# Shaping a minibinder for a dirigent protein

The starting design is a 63-residue minibinder that lays two helices across a flowering-plant dirigent protein and pairs a short strand with one of the target's own. All structures and binding effects described here are predictions, not measurements.

Target sequence: MAPFKTSFTILAAFFSLTFLTTIKSETLFARELSAPDQFGLKTEKMTHLRFYLHDIVTAQHPTAVPVAQAATTNTSSTSFGLVLVIDDPLTVGPDLNSTLVGRAQGMFVMSSQSEVSLTMMMNLVFTEGAYKGSTLSVLAQNLVLKNPRELAIVGGTGVFRFARGYIQLRTHTINMTTLNAIVKYDAYALHY

Starting design: MKDLRKMTYDELLAEYFSSLKEYWAIERRDGPDGPELDRARKQMLLAGRLAQLKADPDAKVNN

The predicted pose of the binder on its target:
């Protein structure tokens, strides 16, 4: 004769495990997670990143290339419909031969019929240092006739998962012989 | 002849985008090389850099 108390306890534990397994199977596309701190959602921190973007026009291939336009872009006073692709190096200091930390990669879209307005869609891709392999995602309106000083950080990857924040820009140096320019970026990322 | 140095920020930005459209039209027509393309590229770049100086007047200017 098997002990009923011991058998019932084993059956209850087995039933609970089977029930959890069945629930997971029935929701293969999605499930709600009950412990968000297990996924790195602990105390938020603010990270300040300072780096320098180089707009290098002396290279054989420019770092900003127009790739598409609408049939009406050439007659638009706001260049509406123009799309450019960008790929710019980011360095620790203003000198180009200082340490490379990453690249700014993405596209700029002339996105208003009534104003000269740019939608900036780019990733800051970190290739060196403590943030190597991580990215910050930028989606920003730029009223280019107003020359904005602030871009929105709307996400990130790696150490910047769930990031949000802002970037302040200012021109650091313009070389009037080469026409190369250096832009200082101060990024403030809130993440875990 | 346009004197870009006398232009306002808004005029320089308009000149930048006008020159960019001209640059792309010439490149599509003539390919990646040529004196007309080089002139359009230089006009575009100069207008852009002067606009950046207007927007950030404390920027360092090297020659």
């Amino acid at each position: 004769m098997a002990p009923f108390k011991t058998s019932f306890t084993i059956l209850a534990a087995f039933f609970s495990l089977t029930f959890l397994t069945t629930i997971k199977s029935e929701t293969l596309f999605a499930r709600e997670l009950s412990a968000p701190d297990q996924f790195g959602l602990k105390t938020e921190k603010m990270t300040h990143l300072r780096f320098y973007l180089h707009d290098i026009v002396t290279a054989q291939h420019p770092t900003a290339v127009p790739v598409a336009q609408a049939a009406t872009t050439n007659t638009s006073s706001t260049s509406f419909g123009l799309v450019l692709v960008i790929d710019d190096p980011l360095t620790v200091g203003p000198d180009l031969n200082s340490t490379l930390v990453g690249r700014a990669q993405g596209m700029f879209v002339m996105s208003s019929q009534s104003e000269v307005s740019l939608t900036m869609m780019m990733n800051l891709v970190f290739t060196e240092g403590a943030y190597k392999g991580s990215t910050l995602s930028v989606l920003a309106q730029n009223l280019v006739l107003k020359n904005p000083r602030e871009l929105a950080i709307v996400g990130g990857t790696g150490v910047f998962r769930f990031a949000r924040g802002y970037i302040q820009l200012r021109t650091h140096t313009i070389n009037m012989t080469t026409l190369n320019a250096i832009v200082k970026y101060d990024a403030y990322a809130l993440h875990y | 002849m346009k004197d870009l140095r006398k232009m306002t920020y808004d005029e320089l930005l308009a000149e930048y985008f006008s020159s960019l459209k001209e640059y792309w039209a010439i490149e599509r027509r003539d390919g990646p090389d040529g004196p007309e393309l080089d002139r359009a590229r230089k006009q575009m770049l100069l207008a852009g850099r002067l606009a950046q100086l207007k927007a950030d007047p404390d920027a360092k200017v090297n020659n």

Helix 1 rests its aromatic and leucine side chains on the target. In helix 2, R49 forms a salt bridge with target D55, and in the following loop D56 and D58 pair with target R149 and R170. The backbones of K60 and N62 then hydrogen-bond along target H172 to M176.

Each mutant is made from, and compared with, the parent: the best design so far.

## R49→M and D56→A

Can the binder give up these charges? The mutant is far less likely to bind, by the model. Methionine cannot replace the salt bridge to target D55, nor alanine the one to target R149. Either loss could matter, but no reliable pose emerges to show new contacts.

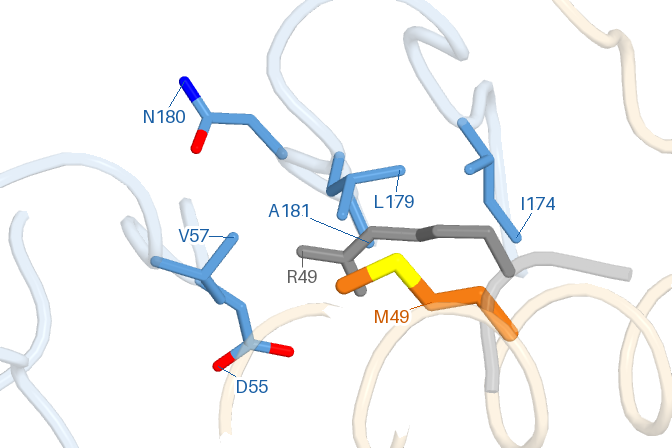
R49→M near target D55, I174 and L179, with the old side chain gray, the new one orange and target residues blue. Here and below, any dashes link polar atoms that lie close in one sampled model; the description keeps to bonds found in a majority of the models.

## K21→L, L53→Y and D56→E

What if position 56 stays acidic while both helices change? These mutations are predicted to destabilize the complex greatly. In the parent, K21 meets target T73, N74 and S76, and L53 touches target I174. A bulkier ring or longer acid may fit poorly, though the mutant's placement is too uncertain to tell.

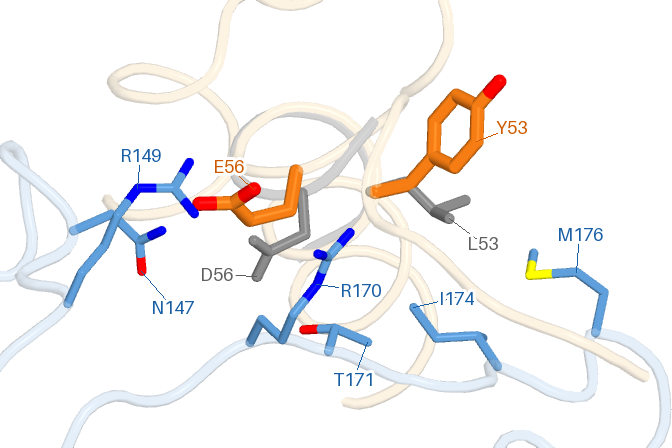
D56→E and L53→Y, overlaid on the parent's pose, near target R149, R170, T171 and I174.

## R49→F and K60→R

Does a ring at 49 work alongside arginine in the strand? By the model, binding becomes much less likely, with no dependable pose. K60 pairs through its backbone, as arginine could too, so suspicion falls on phenylalanine, which cannot balance the charge of target D55.

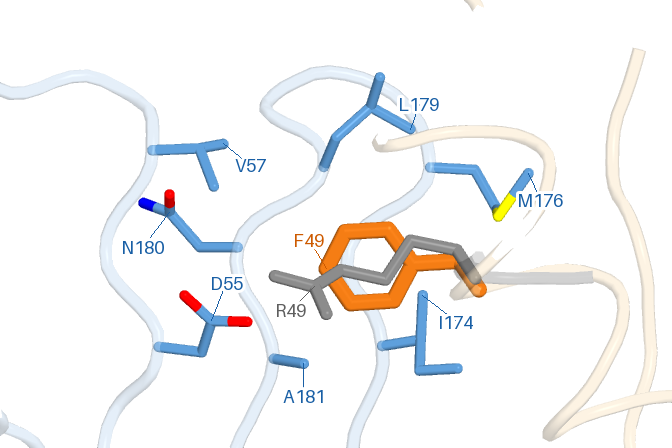
R49→F, overlaid on the parent's pose, near target D55, I174 and L179.

## R49→M and D58→W

How do hydrophobic replacements fare at these charged sites? Severe destabilization of the complex is predicted, and the pose is again unresolved. Neither can keep the parent's salt bridges to target D55 and R170. Every mutant lacking R49 fares badly, suggesting that it matters, although it never changes alone.

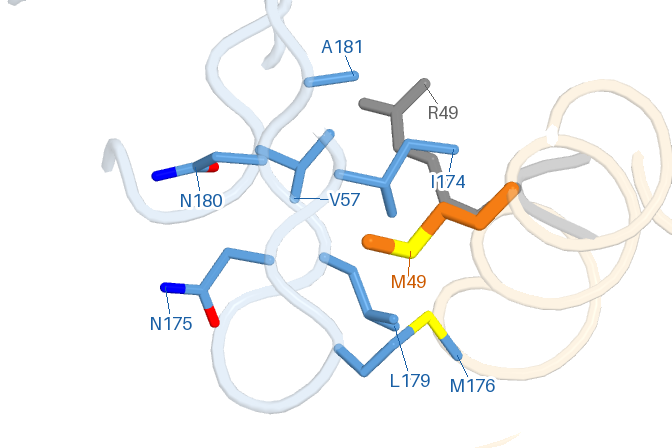
R49→M, overlaid on the parent's pose, near target V57, I174 and L179.

## Q52→V and N62→D

What do a branched side chain and an extra acid bring? The model makes this mutant less likely to bind. V52 retains the contact with target I174 and adds target T171, against which D56 no longer rests. D62 preserves the strand pairing, so the contacts offer no clear explanation.

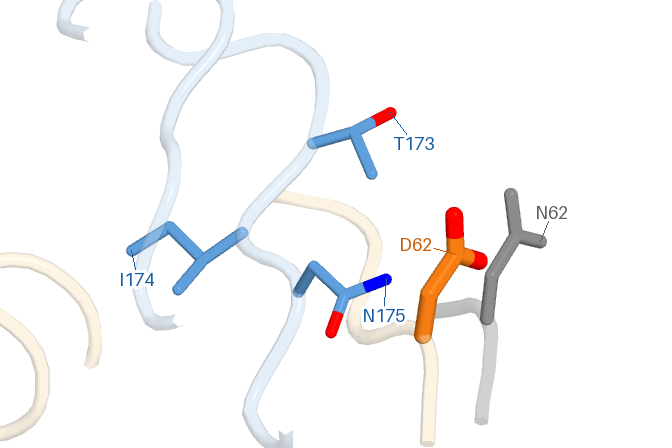
N62→D beside target T173, I174 and N175.

## L46→W and G48→F

Is there room for aromatic rings on helix 2? The pair is predicted to stabilize the complex, and this mutant becomes the parent. L46 only grazes target M176 and L179, whereas W46 lies against both. F48 reaches target V144 and L145, where glycine makes no lasting contact.

Both rings plausibly bury hydrophobic surface, though their contributions cannot be separated. Helix 1 also trades some contacts for hydrogen bonds from W24 to target S79 and from R28 to target N74.

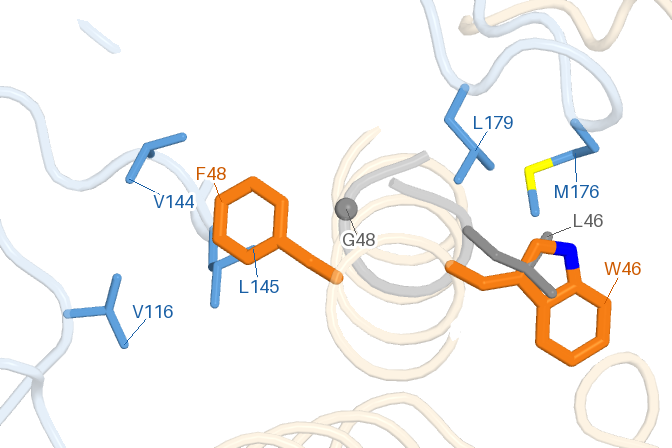
L46→W and G48→F with target V144, L145, M176 and L179.

## Y9→E, N62→D and N63→D

What happens with acids near both ends of the chain? Binding is less likely, by the model. E9 loses the tyrosine's hydrogen bond to the backbone of target L145, and the bonds from W24 and R28 also disappear. D62 keeps its pairing, and position 63 stays peripheral. N62→D appears in another setback here, but is never isolated.

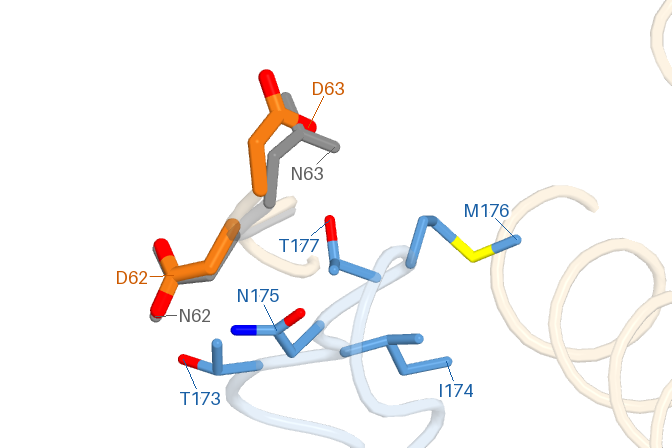
N62→D and N63→D along target T173 to T177.

## Y16→W and K60→N

Does a larger ring combine well with a shorter strand residue? Together they are predicted to destabilize the complex strongly. Position 16 moves from target L145 to target M110 and V116, while W24 loses its hold on target T73 and S79. N60 keeps the backbone pairing, so a disturbed helix 1 may be the cause.

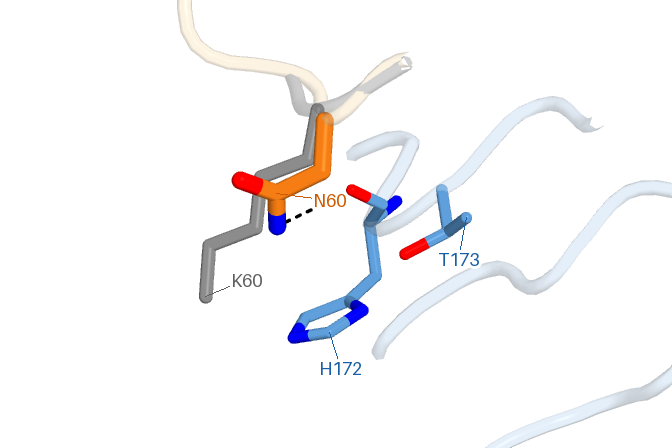
K60→N beside target H172 and T173.

## W24→L

Can leucine stand in for tryptophan? This mutation alone makes binding far less likely, by the model. L24 still touches target Q69 and N74, but loses target T73 and the hydrogen bond to target S79. Nearby R28 also lets go of this loop. The indole's breadth and NH donor probably suit this polar surface better than a small, purely hydrophobic group.

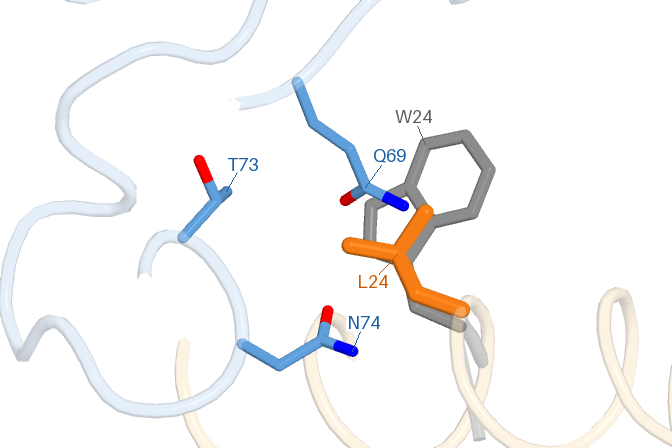
W24→L near target Q69, T73 and N74, with the parent overlaid on the mutant's pose.

## F17→M and Q52→V

What follows from trimming a side chain on each helix? The prediction is a greatly destabilized complex. In the parent, F17 touches target V116 and Q52 touches target I174. The mutant cannot be placed reliably, leaving the cause open, although both mutants carrying Q52→V lose ground.

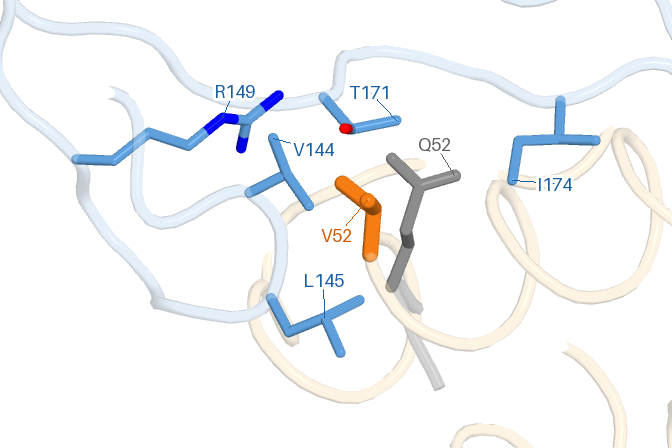
Q52→V near target V144, T171 and I174.

## R28→T

Does position 28 need a long side chain? With threonine, the design is less likely to bind, by the model. Arginine lies along target N74 and T75 and hydrogen-bonds to the former's backbone, while threonine hardly reaches the loop. W24 also loses target T73 and S79, suggesting that these binder neighbours support each other.

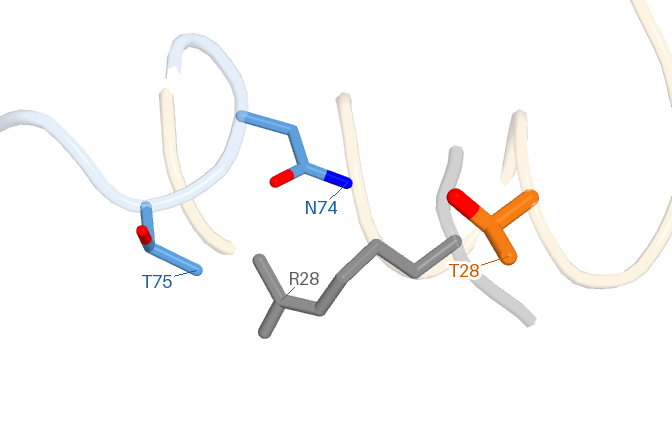
R28→T beside target N74 and T75.

## F17→R

Can a charged residue replace an interface ring? Arginine is predicted to stabilize the complex and is carried forward. It exchanges phenylalanine's contact with target V116 for a hydrogen bond to the backbone of target S77. A long, flexible donor seems to suit these serine-containing loops, and nearby target E115 may favor its charge, though no salt bridge appears.

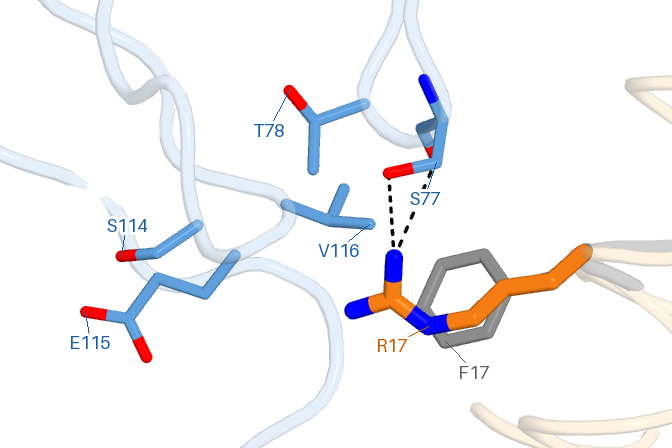
F17→R among target S77, S114, E115 and V116.

## Q52→Y and N62→F

Do rings suit the positions beside the target's strand? The model finds this mutant much less likely to bind and gives it no trustworthy pose. The parent's Q52 touches target I174, and its N62 sits against target T173 and N175. Crowding at either site is possible, but unproven.

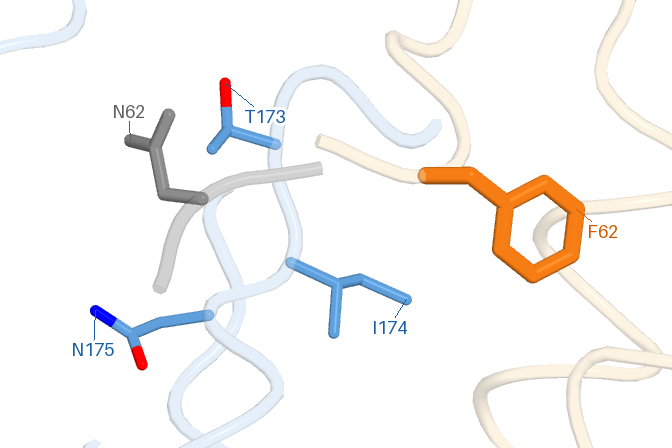
N62→F, overlaid on the parent's pose, beside target T173, I174 and N175.

## S19→A and K42→Y

What about positions that scarcely meet the target? This mutant is more likely to bind, by the model, and becomes the parent. K42 only brushes target L179, whereas Y42 rests on it and hydrogen-bonds to the backbone of target T177. Neither residue at 19 makes steady contact, but alanine may help by favoring the helix.

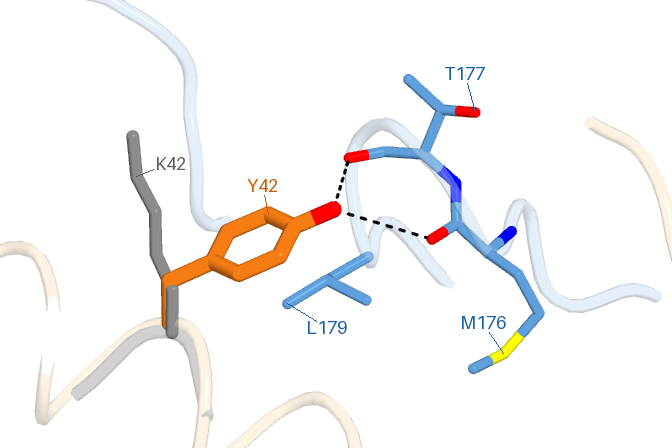
K42→Y beside target M176, T177 and L179.

## Y9→H, L20→T and N62→S

How do smaller polar residues fare here? The combination is predicted to stabilize the complex and is kept. H9 preserves the hydrogen bond to target L145 while shifting its packing to target K146. T20 still touches target S77, and S62 retains only the backbone pairing with target I174.

Elsewhere, Y16 gains contacts with target V116 and L145, and R17 gains a hydrogen bond to target S77. A better-seated helix 1 may outweigh the strand's losses.

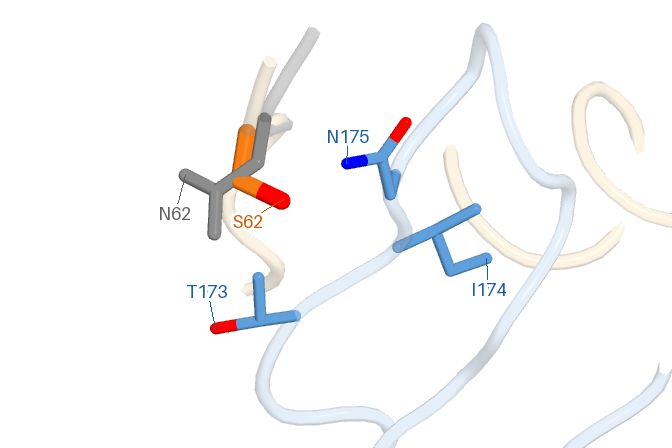
N62→S beside target T173, I174 and N175.

## What this target wants

The best design carries Y9→H, F17→R, S19→A, L20→T, K42→Y, L46→W, G48→F and N62→S. By the model, it is far more likely to bind than the starting design, and its interface is predicted with confidence.

Final design: MKDLRKMTHDELLAEYRSATKEYWAIERRDGPDGPELDRARYQMLWAFRLAQLKADPDAKVSN

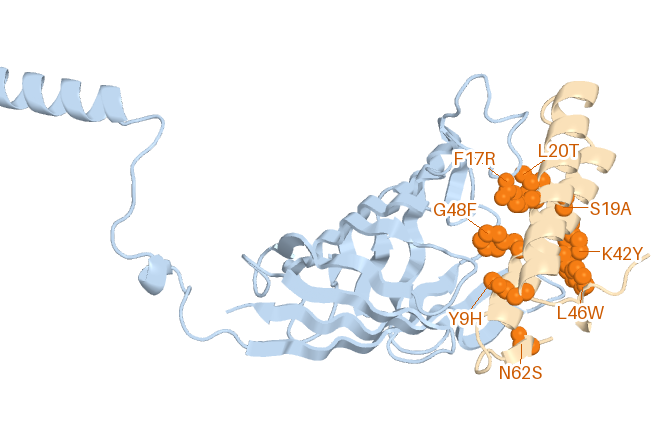
The final complex, with the target pale blue, the binder pale orange and side chains that differ from the start as orange spheres.

On helix 1, the predictions favor large hydrogen-bond donors facing the target's polar loop from T73 to S79. Binder R17, W24 and R28 have the clearest support, each from a single mutation. On helix 2, they favor aromatics against hydrophobic patches: Y42 and W46 at target M176 and L179, and F48 at target V144 and L145.

They also favor keeping R49 opposite target D55, the acids D56 and D58 near target R170, and backbone pairing through K60 and a small, neutral residue at 62. Avoid shortening W24 or R28. With less certainty, since these mutations come only in combinations, avoid removing the salt bridges, replacing Y16 or Q52, or putting an acid or a ring at 62.